Designing a nanobody against a Shewanella cation transporter

The target is a cation transporter from Shewanella, possibly a single domain of it: MNKLEKLRELTEHILVAHHVPGRIRFKLKSHLPDNLNLKGFKHTQQLLRFMESIPGVKSIRPNMLARSCVVEYDTKVLSASLWESLLKAEDKPNVIALLDEVEQHFQWFKMQNT

The starting nanobody, numbered sequentially like the target and not by an antibody scheme, is: DVQLVESGGGLVQPGGSLRLSCAASGFTFSSYSMGWFRQAPGKEREFIGAIARITGVTYYAVSEKGRFTISRDNSKNTLYLQMNSLRPEDTAVYYCAAIKGLTPPLRESDVDYWGQGTLVTVSS

Backbone model:
């Protein structure tokens, strides 16, 4: 399954409850299927550290009781329109490039935290 | 007619600072990740650091230990390298590079376009 197909499967299980430039709230509609594997993370805290290490991500605030998460971001680094294209899993060059960069960033994150 | 033209090299004393610029033309600068490599006399060209196209994340070779800072200005088609606390071991030709992807470890084979290089000499 390629990165865009994985993104599309993930977006079937989430709902954008609220999005304004610089702040987005996600809610989980259902449990994530096993094939959306986050194997590179041993703990939820490691995933949060990874996500917060991306320039432009200011904070990530999960609420486990509400099954929701609020992400605050710098619109000068990650535009609201890029976020919207990502959430729709649009087959666009900049969406594909962002997915590639996130995967590449994960490889660097692993090297630096070993 | 792709061109990457480095400038700002020269002679500097140990402990000094130097800021390199790389002016890009002949391609869409904002569609490339960009990086810096260097080659000391008698050595292979080595990766210094890079800055990602979309996210702007920077990555550095471990050996520089926070002395170098990479930035870019897409409105000026320019890549920068700020070098602080320079040592004689930093003496090298410094090359600007346009890079396809940033999967570590970065090698010369990941570079689509090279600059001509600018010489940095660190000597008392």
């Amino acid at each position: 399954m390629n990165k865009l197909e994985k993104l599309r499967e993930l977006t079937e299980h989430i709902l954008v409850a609220h999005h304004v430039p610089g702040r987005i709230r996600f809610k989980l509609k259902s449990h994530l299927p096993d094939n959306l594997n986050l194997k590179g993370f041993k703990h939820t805290q490691q995933l949060l550290r990874f996500m917060e290490s991306i320039p432009g991500v200011k904070s990530i605030r999960p609420n486990m009781l509400a099954r929701s998460c609020v992400v605050e971001y710098d619109t000068k680094v990650l535009s609201a329109s890029l976020w919207e294209s990502l959430l729709k899993a649009e087959d666009k060059p900049n969406v594909i490039a962002l997915l590639d960069e996130v995967e590449q960033h994960f490889q660097w994150f692993k090297m630096q935290n070993t | 007619d792709v061109q990457l033209v480095e400038s700002g090299g020269g002679l500097v004393q140990p402990g000094g600072s130097l800021r390199l610029s790389c002016a890009a033309s002949g391609f869409t600068f904002s569609s490339y990740s960009m990086g810096w490599f260097r080659q000391a006399p008698g050595k292979e060209r080595e990766f210094i650091g890079a800055i990602a196209r979309i996210t702007g994340v920077t990555y550095y070779a471990v050996s520089e230990k926070g002395r170098f800072t990479i930035s870019r200005d897409n409105s000026k088609n320019t890549l920068y390298l700020q070098m602080n606390s320079l040592r004689p071991e930093d003496t090298a030709v410094y090359y600007c590079a346009a890079i396809k992807g940033l999967t570590p470890p970065l090698r010369e084979s990941d570079v689509d376009y090279w600059g001509q290089g600018t010489l940095v000499t660190v000597s008392s």

All structures and binding changes here are computational predictions, not measurements.

What happens when the binder's threonine 103, in CDR3, goes to asparagine? Predicted binding stays about the same. Both side chains only graze the target's Gln104, so the substitution has little to add or remove. The starting design remains the incumbent, the best so far and the basis for the next round.

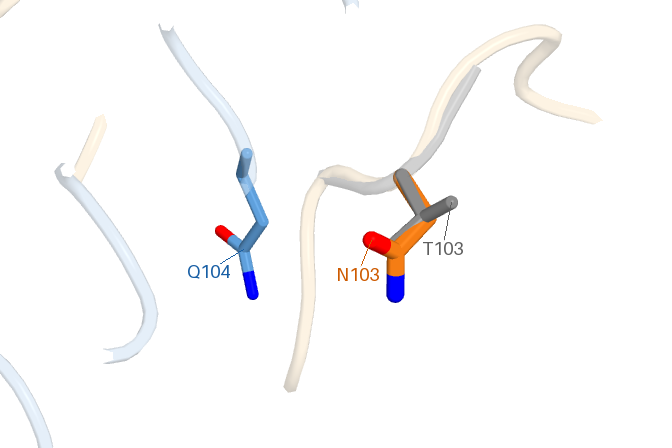
Threonine 103 to asparagine beside the target's Gln104, with the old side chain in gray, the new one in orange and the target in blue. Only one of the repeated predictions is pictured each time, with dashes for its possible hydrogen bonds; the text counts only contacts that most of the models share.

How does the binder respond to alanine 52 to arginine, in CDR2? The modelled interface deteriorates sharply. The alanine lies just within reach of the target's Glu101, and with arginine the binder can no longer be placed reliably. Opposite charges might seem a natural match, but a salt bridge needs room and suitable geometry, and this site may offer neither.

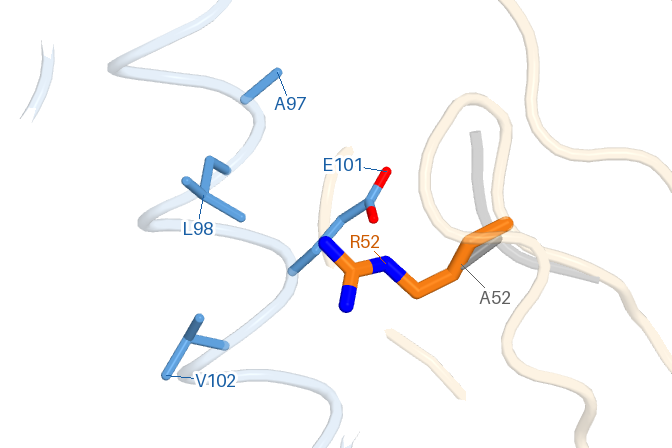
Alanine 52 to arginine, overlaid on the earlier design's pose, with the target's Ala97, Leu98, Glu101 and Val102.

What about alanine 52 to serine together with arginine 53 to serine, both in CDR2? This variant is predicted to bind far worse. In the incumbent, the backbone of Arg53 hydrogen-bonds to the target's Glu101. The variant has no trustworthy placement, so the fate of that bond is unknown, and neither serine can be singled out.

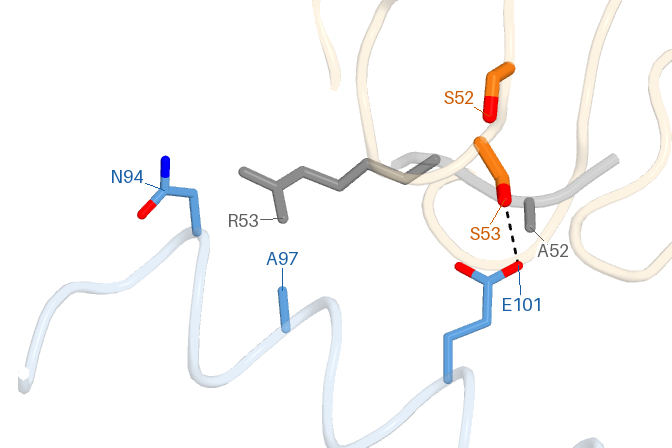
Arginine 53 to serine and alanine 52 to serine, with the target's Asn94, Ala97 and Glu101.

What comes of pairing arginine 53 to histidine in CDR2 with proline 104 to phenylalanine in CDR3? The modelled interface deteriorates, and the incumbent stays. The binder's Pro104 rests against the target's Gln107, Trp108 and Met111, while its Arg53 backbone bonds to the target's Glu101. Losing proline's compact, rigid ring could spoil the fit, but the variant's position is uncertain and the histidine may also matter.

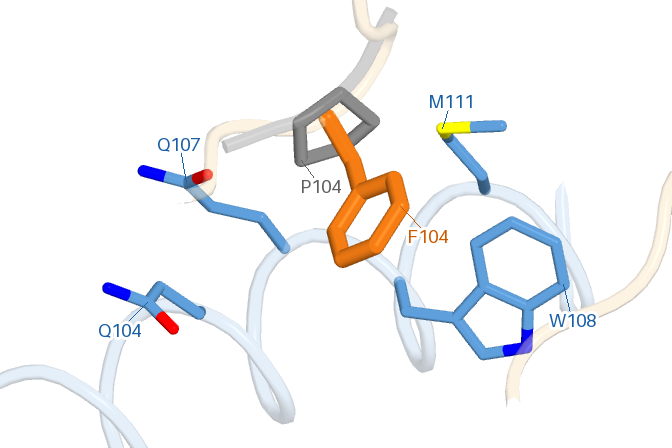
Proline 104 to phenylalanine, with the target's Gln104, Gln107, Trp108 and Met111.

How do tyrosine 59 to tryptophan in CDR2 and leucine 102 to tryptophan in CDR3 fare together? Predicted binding is much worse. The incumbent's Tyr59 hydrogen-bonds to the target's His105 and lies against that residue and Trp108, while the binder's Leu102 uses its backbone to bond to the target's Gln104 and Trp108. Tryptophan adds bulk at both sites and lacks tyrosine's hydroxyl, though without a dependable model of the complex these are only possible causes.

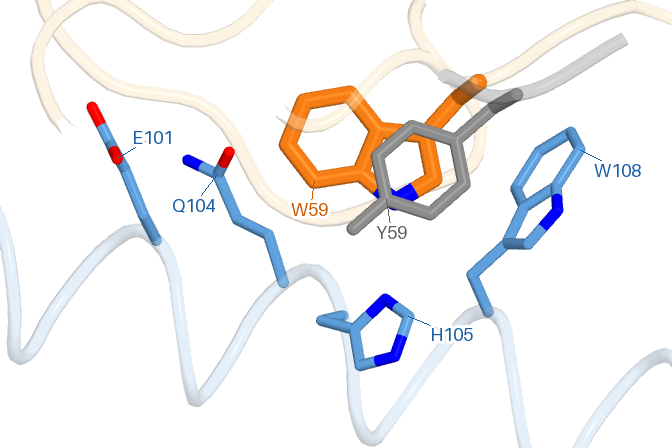
Tyrosine 59 to tryptophan, with the target's Glu101, Gln104, His105 and Trp108.

And if CDR2 takes valine 57 to threonine along with tyrosine 59 to valine? The design is predicted to bind worse. The binder's Val57 had a nonpolar contact with the target's Pro55, and a valine at 59 has neither the ring nor the hydroxyl that met the target's His105 and Trp108. Either change could contribute, and the variant's placement is too doubtful to tell.

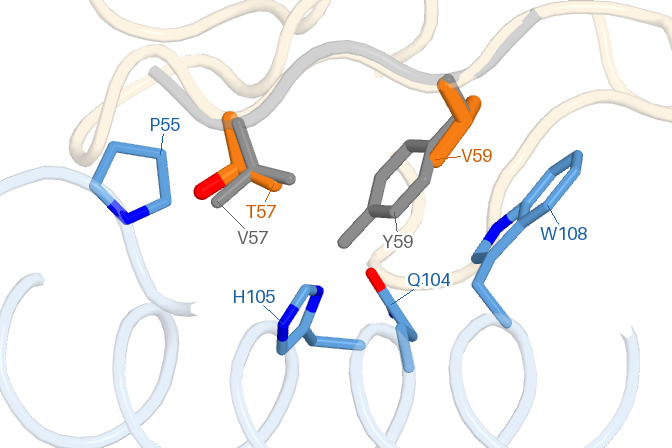
Tyrosine 59 to valine and valine 57 to threonine, overlaid on the earlier design's pose, with the target's Pro55, His105 and Trp108.

Where do alanine 52 to asparagine and isoleucine 54 to aspartate, again in CDR2, leave the design? The modelled interface deteriorates greatly. The incumbent's Ile54 sits against the target's Ala97, Leu98 and Glu101. Aspartate would bring a negative charge to two nonpolar residues and another acid, a plausible mismatch. However, no reliable complex emerges, and this round does not separate the aspartate from the asparagine.

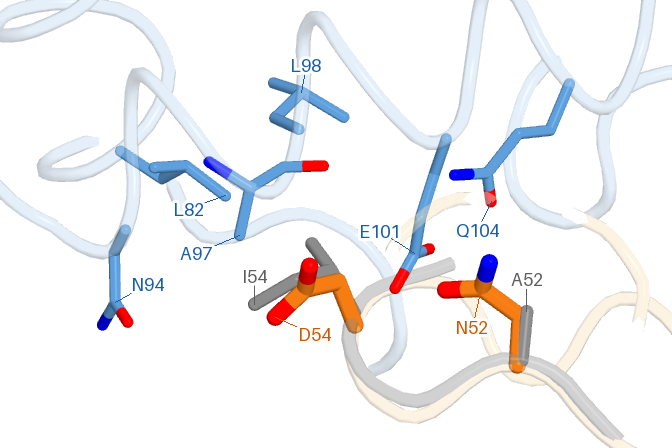
Isoleucine 54 to aspartate and alanine 52 to asparagine, overlaid on the earlier design's pose, with target residues including Ala97, Leu98 and Glu101.

What is the effect of isoleucine 54 to leucine in CDR2 with leucine 106 to isoleucine in CDR3? The modelled interface improves, and this variant becomes the incumbent. The binder's Leu54 still covers the target's Ala97 and Leu98 and keeps the backbone bond to Glu101, though it no longer leans on that glutamate. The binder's Ile106 meets the target's Trp108 as leucine did. Both substitutions keep size and hydrophobicity while moving a branch point, which suggests a better fit of shape at one site or both.

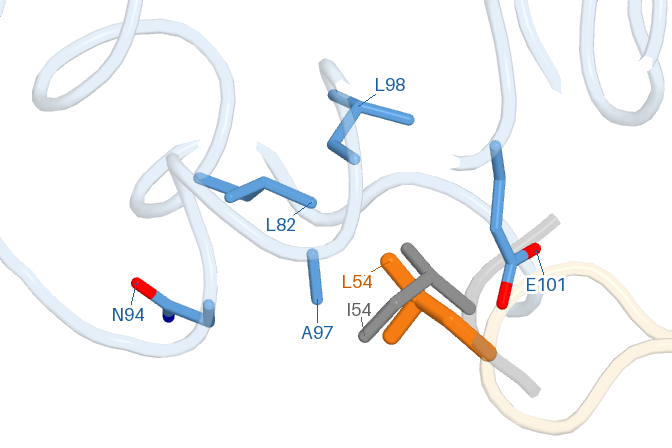
Isoleucine 54 to leucine, with the target's Leu82, Asn94, Ala97, Leu98 and Glu101.

What follows from arginine 53 to proline in CDR2 plus threonine 103 to asparagine in CDR3? The design is predicted to bind better, and both substitutions are carried forward. The binder's Pro53, lacking a backbone amide hydrogen, gives up the bond to the target's Glu101, but the neighbouring Ala52 now settles against that glutamate. The binder's Asn103, like the threonine, only skims the target's Gln104 and Gln107. Since asparagine alone made no clear difference earlier, proline is the likelier contributor, perhaps by stiffening the loop, although that test used a different background.

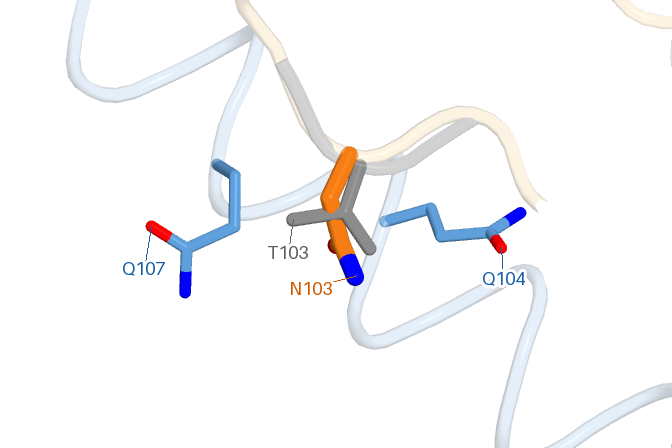
Threonine 103 to asparagine, with the target's Gln104 and Gln107.

How does threonine 55 to isoleucine, in CDR2, turn out? The modelled interface deteriorates. The threonine touches the target's Pro55 and hydrogen-bonds to its Glu101 through both backbone and side chain. Isoleucine keeps the backbone bond and contacts the target's Pro55, Val77 and Glu101, but has no hydroxyl. The wider contact apparently does not repay the lost hydrogen bond, and threonine stays.

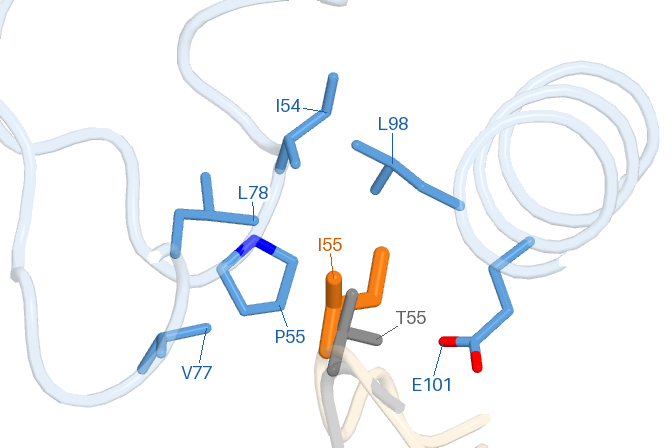
Threonine 55 to isoleucine, with target residues including Pro55, Val77 and Glu101.

What does valine 57 to glycine do in the same loop? Predicted binding is better, making this the new incumbent. Glycine gives up most of valine's contact with the target's Pro55, while the binder's Pro53 now rests on the target's Glu101. Removing the side chain may let the loop seat more closely against the target helix, so a contact that appears in a model is not necessarily worth keeping.

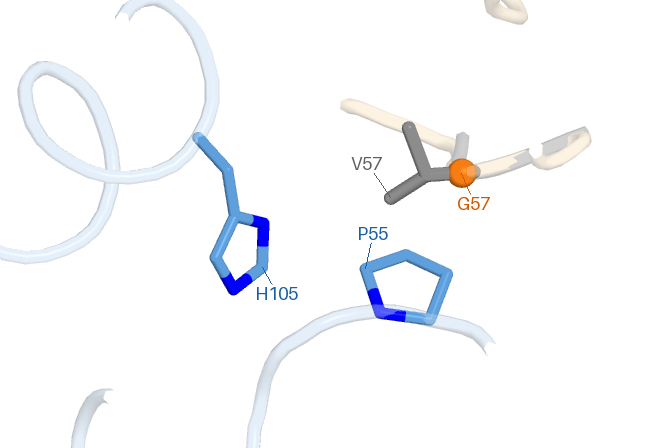
Valine 57 to glycine, with the target's Pro55 and His105.

What if CDR2 takes threonine 55 to tyrosine? The variant is predicted to bind far worse. The tyrosine reaches the target's Leu78, Leu82 and Leu98 and hydrogen-bonds to the backbone of its Asn94. Yet the side-chain bond to the target's Glu101 disappears, as does the contact with its Pro55, and the binder's Leu54 loses touch with the target's Ala97. Both replacements for threonine sacrifice the same hydrogen bond, and the large ring may also disturb its neighbour.

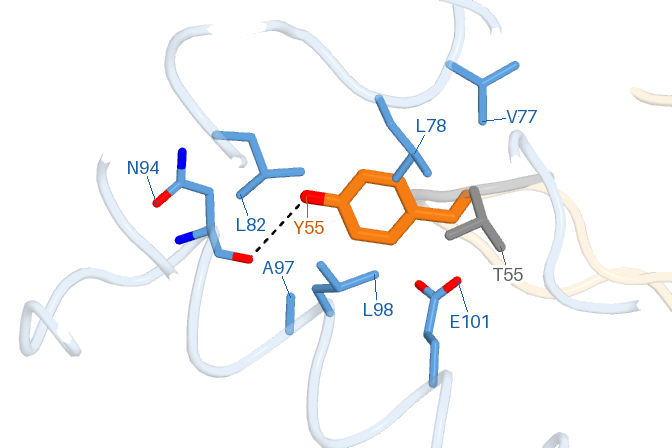
Threonine 55 to tyrosine, with target residues including Leu78, Leu82, Asn94, Leu98 and Glu101.

How do leucine 54 to lysine in CDR2 and asparagine 103 to aspartate in CDR3 compare with the incumbent? The modelled interface deteriorates steeply. Lysine keeps the backbone bond to the target's Glu101 and lies along that residue, but abandons leucine's contacts with the target's Ala97 and Leu98. Aspartate remains at the margin, just brushing the target's Gln104. The lost nonpolar contact is the more visible explanation, though the two substitutions are not separated here.

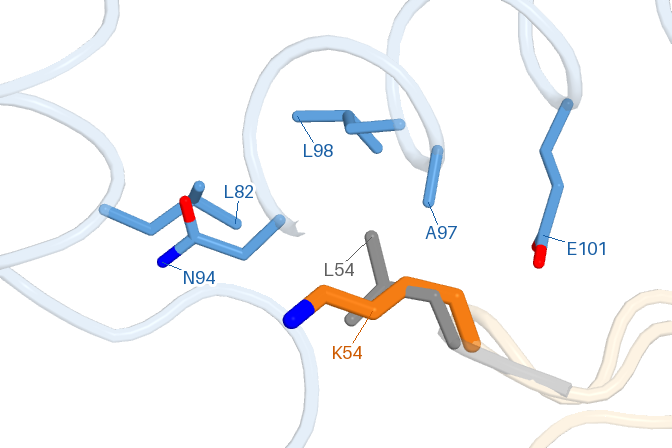
Leucine 54 to lysine, with the target's Leu82, Asn94, Ala97, Leu98 and Glu101.

And leucine 54 to asparagine on its own? Predicted binding is again much worse. Asparagine adds a side-chain hydrogen bond to the target's Glu101 but loses the contacts with its Ala97 and Leu98. This single substitution supports what the aspartate and lysine variants suggested: binder position 54 seems to need a hydrophobic side chain, and an extra polar bond does not make up for its absence.

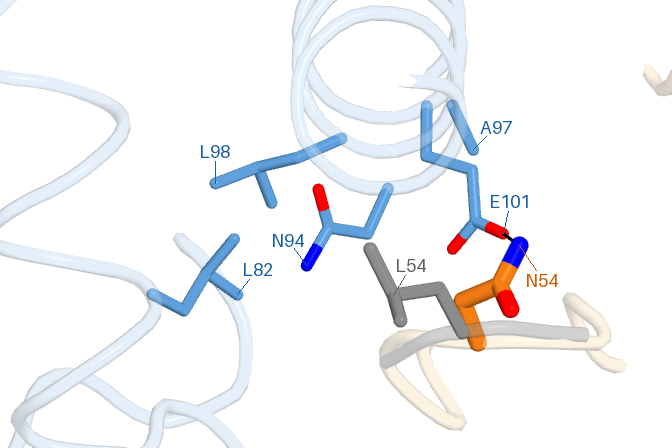
Leucine 54 to asparagine, with the target's Leu82, Asn94, Ala97, Leu98 and Glu101.

What results from leucine 102 to histidine, in CDR3? The modelled interface holds roughly level, so the incumbent keeps its leucine. Histidine preserves the backbone bonds to the target's Gln104 and Trp108, and its side chain both touches and hydrogen-bonds to Gln104. The binder's Asn103 also gains contact and a backbone bond with that glutamine. These additions bring no clear benefit, perhaps because the new bonds merely replace bonds to water.

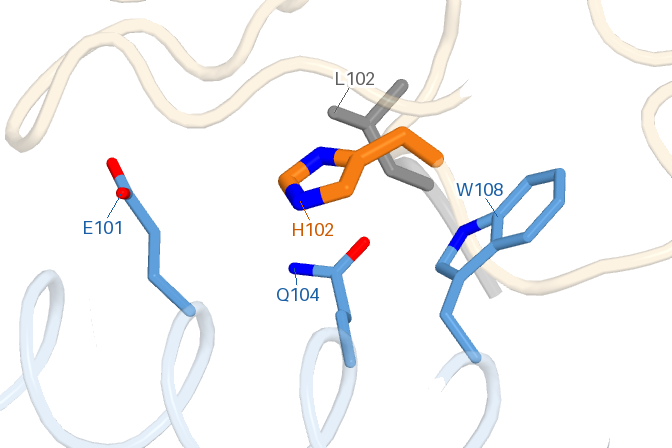
Leucine 102 to histidine, with the target's Glu101, Gln104 and Trp108.

What about serine 31 to threonine in CDR1 with glycine 101 to asparagine in CDR3? Predicted binding is essentially unchanged, and neither is kept. Binder position 31 has no consistent contact with the target in either form, and binder position 101 only grazes the target's Gln104 before and after. Both probably lie too far toward the edge for these substitutions to matter.

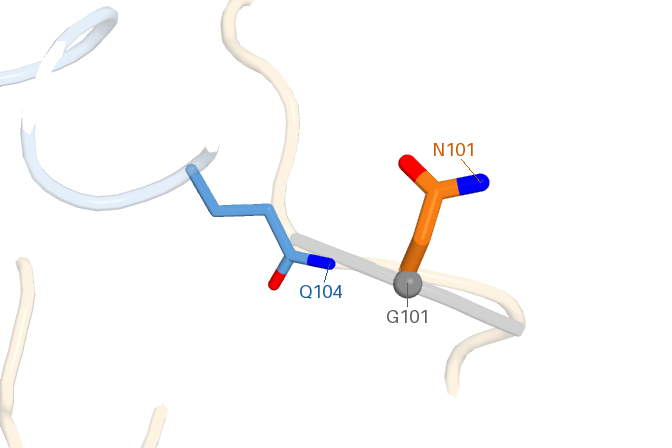
Glycine 101 to asparagine, with the target's Gln104.

How does CDR2 take alanine 52 to methionine combined with tyrosine 59 to phenylalanine? The design is predicted to bind worse. Methionine extends alanine's contact with the target's Glu101 to its Gln104 and His105. Phenylalanine still lies against the target's His105 and Trp108 but cannot make tyrosine's hydrogen bond to the histidine. The cost could come from the missing hydroxyl, the added bulk at binder position 52, or both.

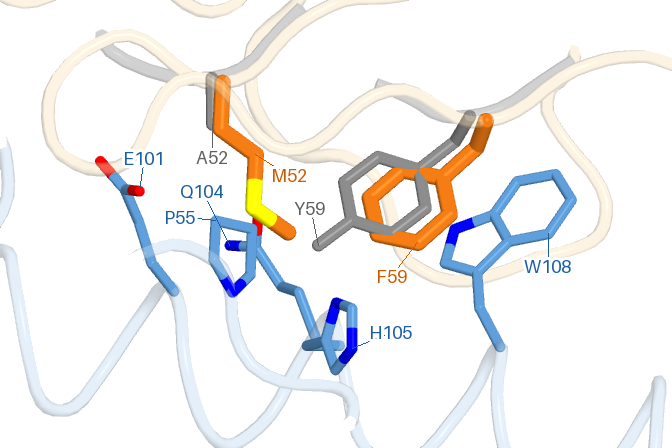
Tyrosine 59 to phenylalanine and alanine 52 to methionine, with target residues including Glu101, Gln104, His105 and Trp108.

The best design overall carries arginine 53 to proline, isoleucine 54 to leucine, valine 57 to glycine, threonine 103 to asparagine and leucine 106 to isoleucine. It is predicted to bind far better than the starting nanobody, and its interface is modelled with confidence.

Its sequence is: DVQLVESGGGLVQPGGSLRLSCAASGFTFSSYSMGWFRQAPGKEREFIGAIAPLTGGTYYAVSEKGRFTISRDNSKNTLYLQMNSLRPEDTAVYYCAAIKGLNPPIRESDVDYWGQGTLVTVSS

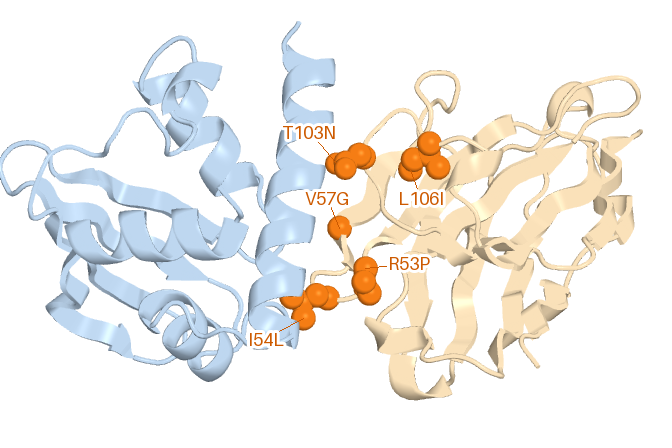
The whole final complex, with the target in pale blue, the binder in pale orange and the side chains that differ from the start as orange spheres.

Against this target, the predictions favor a binder that holds a helical surface at two places, with CDR2 around the target's Glu101 and CDR3 around its Trp108. In CDR2 they favor a hydrophobic residue such as leucine at 54 over the target's Ala97 and Leu98, threonine at 55 to hydrogen-bond to its Glu101, and compact residues nearby: alanine at 52, proline at 53 and glycine at 57. The binder's Tyr59 offers a ring to the target's His105 and Trp108 and a hydroxyl to the histidine. Every variant without it fares worse, though each also carries a second substitution.

In CDR3, the favored design bonds to the target's Gln104 and Trp108 through the backbone of binder residue 102, where leucine and histidine serve about equally. It sets its nonpolar Pro104 and Ile106 against the target's Trp108, with the proline also reaching the target's Gln107 and Met111. Conservative or small polar changes at binder positions 31, 101 and 103 appear to matter little. The predictions argue against polar or charged side chains at 54, arginine and possibly other long side chains at 52, and trading the hydrogen bond of the binder's Thr55 for a bigger side chain, even one that touches more of the target.